Student: The target is cytochrome c-552 from Deinococci, and the site is a patch of its helices and loops. The binder is a nanobody.

Target sequence: MRHKGWAYALAILGLGLSFAQTGQALYGQFCASCHQTNGQGLPKTFPPLAGHVQEILAQKDGRTYLMDVVLFGLQGAIQVKGQAYNGVMPAWGPQLKDDQIAAILNYLAQAFGNKPPKGFKPYTAAEVAKERAKKLTPDKVYALRKALKL

Starting binder: QVQLVESGGGLVQAGGSLRLSCAASRRTLSIYSMAWFRQAPGKEREFVAKIRWSDGSTTYGDSVKGRFTISRDKGKNTVYLQMDSLKPEDTAVYYCAATAFIRYSGGDVPRLYWGQGTQVTVSS

Modelled complex:
């Protein structure tokens, strides 16, 4: 009896699911403890990503800012969806490789009901590497946040 | 694993004071911040206060500002919540939370940890 067709189909689906889950798996491992598995955050402590990532990406400099938050962290008072947050997002650049950060950012762009803007291009490891070399501080990331119309 | 142990809850009359403590286990590599949240029956969890571990910077919820004081003892890995001028509306389960670095497979990562909660009841 030859069942190779079914085995190959299952293997292809398994590999496909593995690739689709890389950003989601990394989010679960590193981000969900604070931002929660559903991206809703916690009141006054951790801002929601649900419905907010799309607001960021709609801004001209939002693509770069979102990458900078993950790479370099963020501190200071911000408004997210009409609510104040005054905490510190740790830098993940030292803990995560460029391709892992790109995978997380690409997941965020479409997760939690966020809709990427028209013409959105996926983040790449090369793009992350270039931005990593800027070595921004959380204070400089905060200044970028404040320049956005959010 | 970070363990958070709250203590100091109880019954107190309106206008009174209570002091909560929350100790993180000694195996915690480093604490980034600690916070208090509270939840009354049938209500959403509410932010109370937060303290950044490195410099002691504090943030308060609007409903407790001016009445509650968060502080820390870095040597004991402990956060405190001094609650003065207590009101019946302060009745809730109070939860300690910590963002802490803990060694995890292959590296150090920050994670959010929660205590089990301690009951505070303010009688009128």

How should I read the outcomes?

Tutor: Every structure and outcome is a computed view of the interface, not a measurement. Each step is compared with the reference, the best design so far. Numbering is sequential along each chain, not an antibody scheme.

Student: The starting binder has no reliable pose, so its contacts are unknown. What does T99R/P110E/L112H, in CDR3, do to predicted affinity?

Tutor: Lowers it. The pose stays uncertain, so no contact explains why.

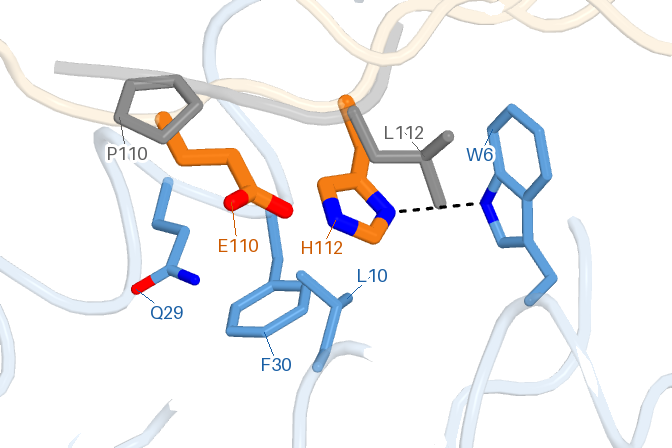
L112H and P110E near target W6, L10, Q29 and F30, with the old binder overlaid on the new pose, old side chains gray, new ones orange and target residues blue. Dashes in these pictures mark polar contacts in a single prediction; the description keeps to bonds found in a majority of the models.

Student: Is the D108N variant, which removes a CDR3 charge, predicted to bind worse than the reference?

Tutor: No, they're comparable. Neither has a settled pose, and we keep the starting design.

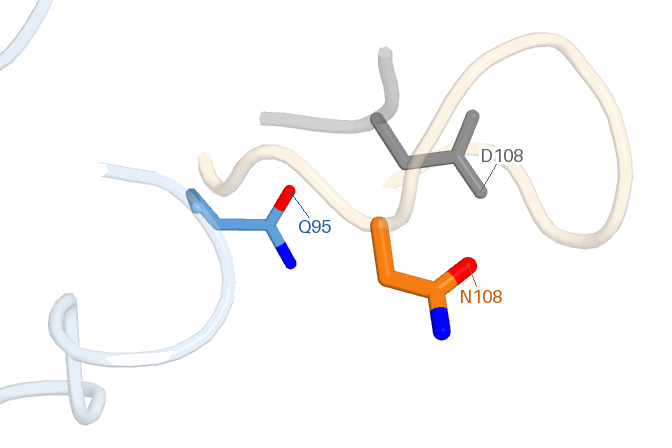
D108N near target Q95.

Student: Is predicted binding lower or higher after R52Q/D108W/L112S, spanning CDR2 and CDR3?

Tutor: Lower, again without a placement firm enough to interpret.

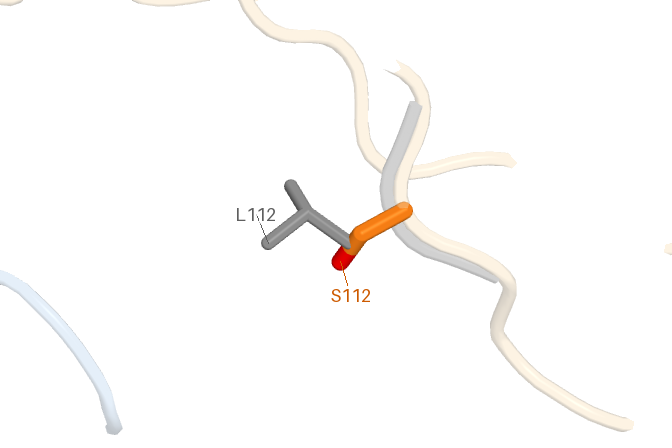
L112S, with the old binder overlaid on the new pose.

Student: Does Y32F/R111L/L112I, in CDR1 and CDR3, improve modelled affinity?

Tutor: No, it drops, and the interface remains undefined.

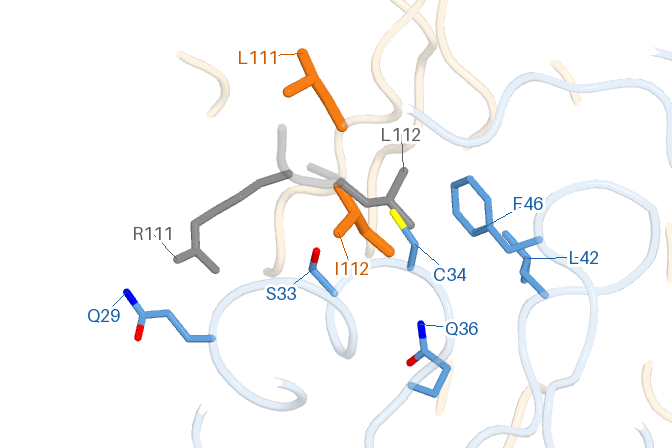
L112I and R111L near target Q29, S33, L42 and F46.

Student: Does P110E alone give the target a stronger predicted partner?

Tutor: No, a weaker one. It trades a rigid ring for a negative charge, but there are no dependable contacts to explain the loss.

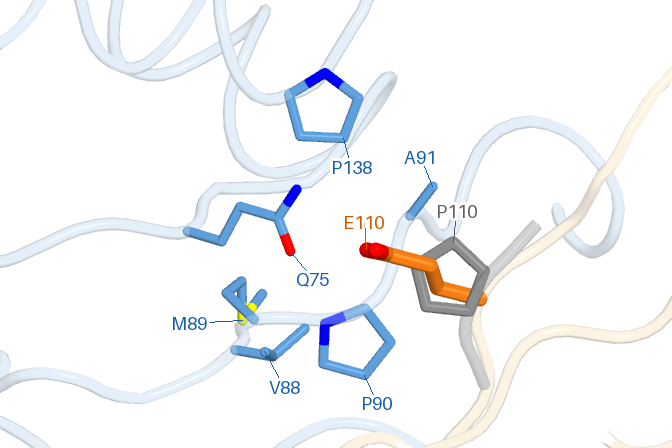
P110E near target V88, M89 and P90, with the old binder overlaid on the new pose.

Student: What does the all-aromatic Y32W/R111F/L112F do to predicted affinity?

Tutor: Lowers it. The pose is still unresolved, and the starting design remains the reference.

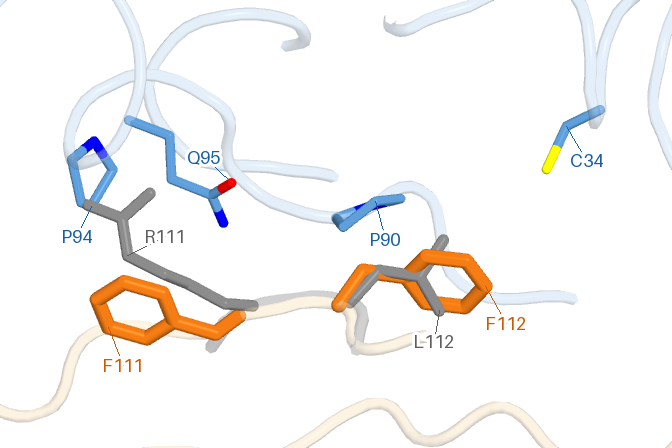
L112F and R111F near target C34, P90 and Q95, with the old binder overlaid on the new pose.

Student: Is Y32F/T99A/D108I expected to bind worse than the reference?

Tutor: No, better, and it becomes the reference. A credible pose emerges: binder A99 rests against target F46, binder I108 makes a backbone hydrogen bond to target Q95, and binder F32 grazes target C34, F46 and V88. Shedding polar groups may suit this largely hydrophobic patch, though no single substitution can take the credit.

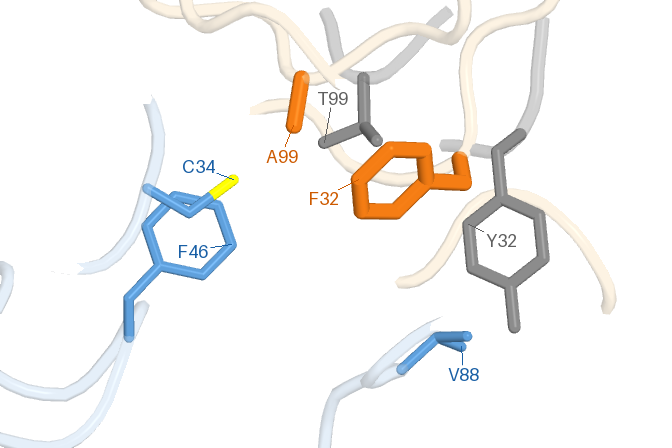
Y32F and T99A near target C34, F46 and V88.

Student: In CDR3, L112 now makes a backbone hydrogen bond to target S33 and lies against target L42 and F46. Is predicted binding lower or higher after L112Y?

Tutor: Higher, so it carries forward. Y112 keeps those contacts and also packs against target S33, suggesting that the broader ring covers this surface better. Elsewhere, binder P110 meets target P90, binder K50 trades contact with target T45 for a hydrogen bond to the target's K44 backbone, and binder D62 loses its salt bridge to that lysine.

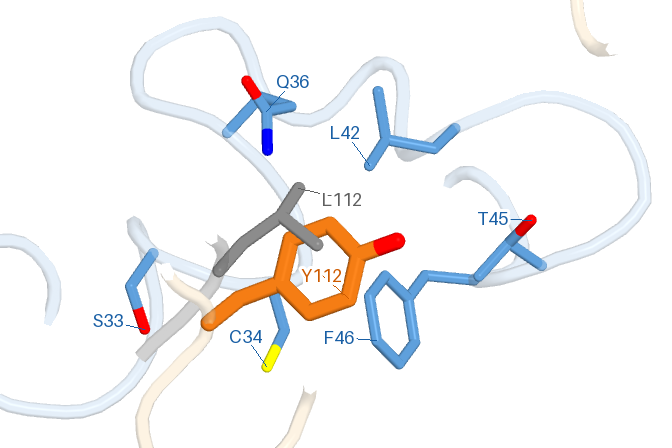
L112Y near target S33, C34, L42 and F46.

Student: Y104, also in CDR3, hydrogen-bonds to target Q29 and leans on target F30. Does Y104R improve modelled affinity?

Tutor: No, it drops sharply, so Y104 stays. R104 only brushes target Q29 and leaves F30, although binder Y112 gains target T45. A flexible, charged chain probably replaces the aromatic ring poorly here.

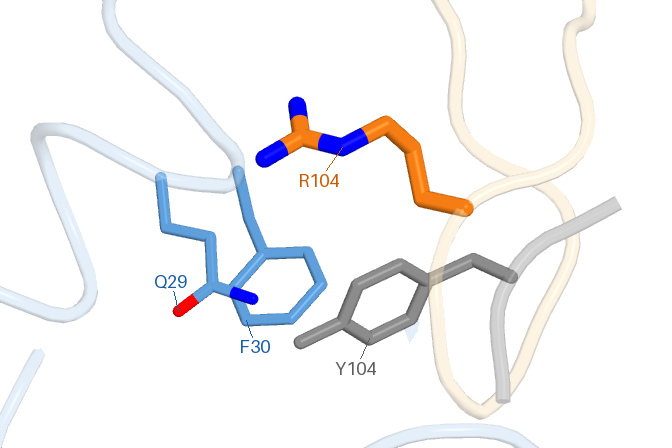
Y104R near target Q29 and F30.

Student: G107 in CDR3 hardly reaches target Q95. Does G107M make a stronger predicted partner?

Tutor: Yes, a stronger one, and the new reference. M107 settles against target F30 and Q95. Its long, nonpolar side chain plausibly fills space that glycine leaves empty.

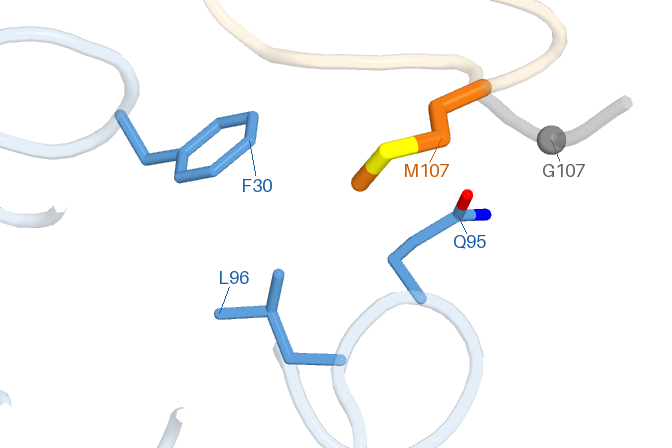
G107M near target F30, Q95 and L96.

Student: P110 in CDR3 sits against target P90 and W92. What does P110L do to predicted affinity?

Tutor: Lowers it greatly, so the reference stands. L110 holds target P90 but loses W92. Binder F101 also leaves target P90, and binder R111 loses its hydrogen bond to the target's Q29 backbone, while binder Y112 gains target C34. In this sequence context, proline may help shape the loop.

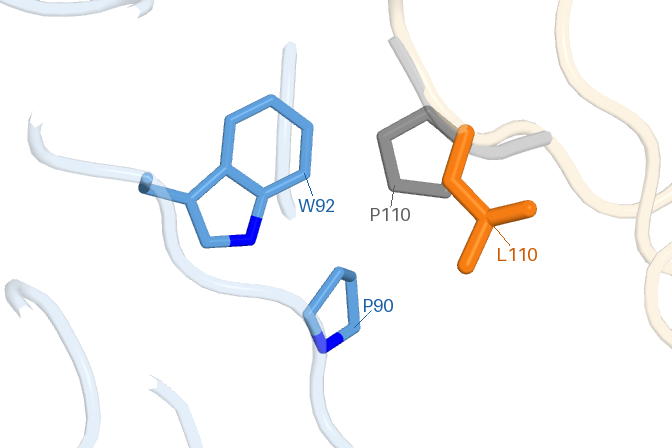
P110L near target P90 and W92.

Student: T28 in CDR1 has no lasting contact with the target. Is T28V predicted to bind worse than the reference?

Tutor: No, they're comparable, and it isn't adopted. V28 makes no consistent contact either, which probably explains the indifference. Binder Y112 picks up target C34, while binder F47 loses target P43.

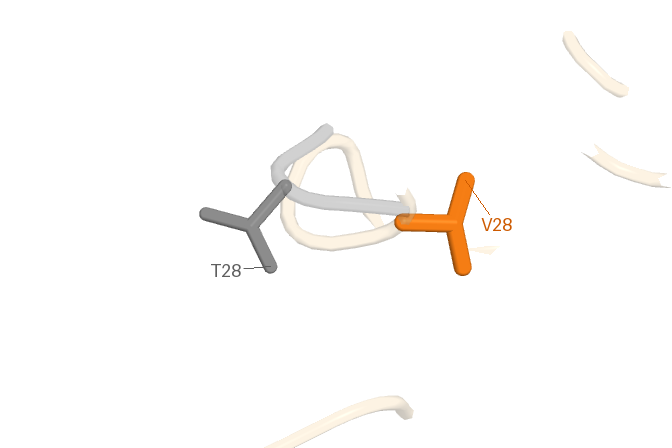
T28V, with no target residue near enough to draw.

Student: Binder F32 skims target V88 and P90, binder V109 packs against target F30 and W92, and binder P110 against target P90 and W92. Is predicted binding lower or higher after F32V/V109E/P110W?

Tutor: Much lower, so we keep the reference. The binder can no longer be placed reliably. A charge at 109 facing aromatic rings, or bulk at 110, could be responsible, but the effects aren't separated.

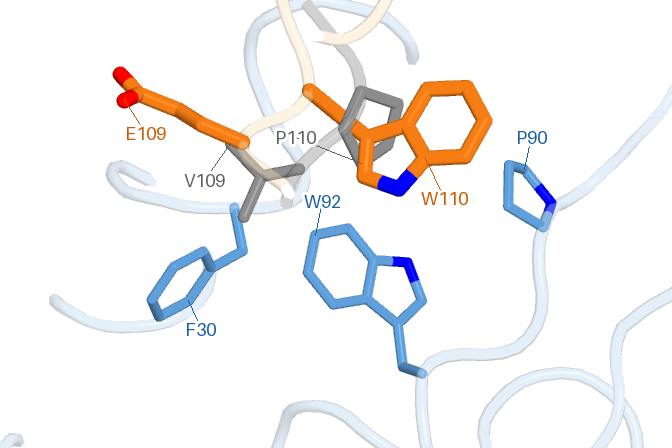
P110W and V109E near target F30, P90 and W92, with the variant overlaid on the earlier pose.

Student: Binder Y104 now only lightly touches target Q29 and F30, binder V109 still meets target F30 and W92, and binder R111 hydrogen-bonds to the target's Q29 backbone. Does Y104S/V109G/R111S improve modelled affinity?

Tutor: No, it falls steeply, and the reference is unchanged. No trustworthy pose remains. Trimming these CDR3 side chains together likely removes both packing and polar support.

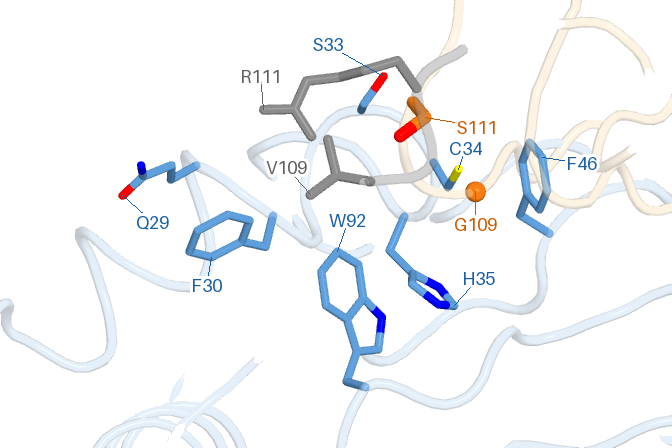
V109G and R111S near target Q29, F30 and W92, with the variant overlaid on the earlier pose.

Student: Binder T28 still lacks a steady partner, binder F32 skims target V88 and P90, and binder P110 meets target P90 and W92. Does T28V/F32V/P110L give the target a stronger predicted partner?

Tutor: Yes, a stronger one, and all three substitutions are kept. V32 packs against target V88, L110 against target P90, and binder Y112 gains packing with target S33 and C34. Binder R111 keeps the hydrogen bond it loses with P110L alone.

Since P110L alone does far worse and T28V alone changes little, the smaller residue at 32 may let leucine fit. That is an inference, as F32V is never tried by itself.

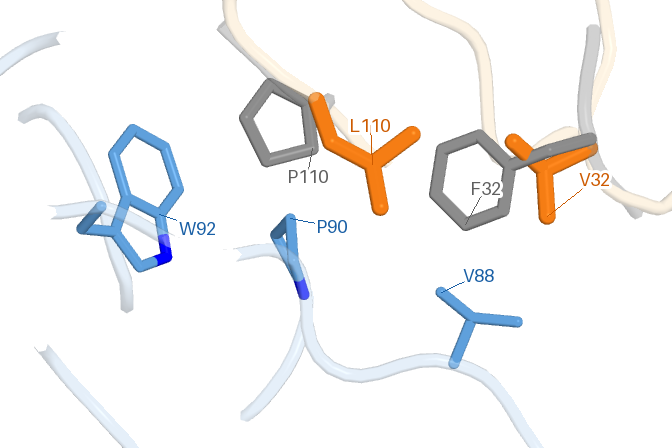
P110L and F32V near target V88, P90 and W92.

Student: Which design is best overall?

Tutor: This one, carrying T28V/Y32V/T99A/G107M/D108I/P110L/L112Y relative to the start. It is predicted to bind far better than the starting binder, with a confidently modelled interface.

Final binder: QVQLVESGGGLVQAGGSLRLSCAASRRVLSIVSMAWFRQAPGKEREFVAKIRWSDGSTTYGDSVKGRFTISRDKGKNTVYLQMDSLKPEDTAVYYCAAAAFIRYSGMIVLRYYWGQGTQVTVSS

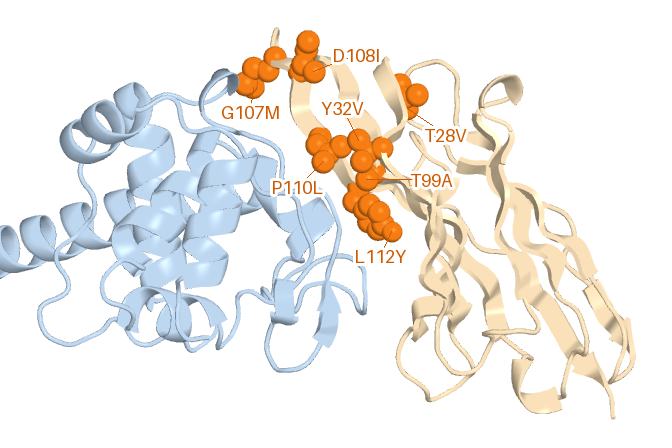
The final complex, with the target pale blue, the binder pale orange and side chains that differ from the start as orange spheres.

Student: So what does this target want from a binder?

Tutor: The predictions favor a largely hydrophobic CDR3 face: a long nonpolar M107 against target F30 and Q95, a compact V109 against target F30 and W92, and an aromatic Y112 across target S33, C34, L42, T45 and F46. Binder L110 on target P90 is favored only in combination, alongside binder V28 and a small V32 on target V88.

Hydrogen bonds accompany that packing. Binder I108 and Y112 make backbone bonds to target Q95 and S33, while binder K50, R52 and R111 reach the target's backbone at K44, N86 and Q29, respectively. The binder's framework aromatics take part too, with F37 and W114 on target L42 and F47 on target P43 and K44, though they are never varied.

The predictions argue against arginine at binder position 104, trimming 104, 109 and 111 together, and the combination that puts a charge at 109 and bulk at 110. They also disfavor replacing binder P110 with glutamate or leucine in isolation, so that position is best chosen together with its surroundings.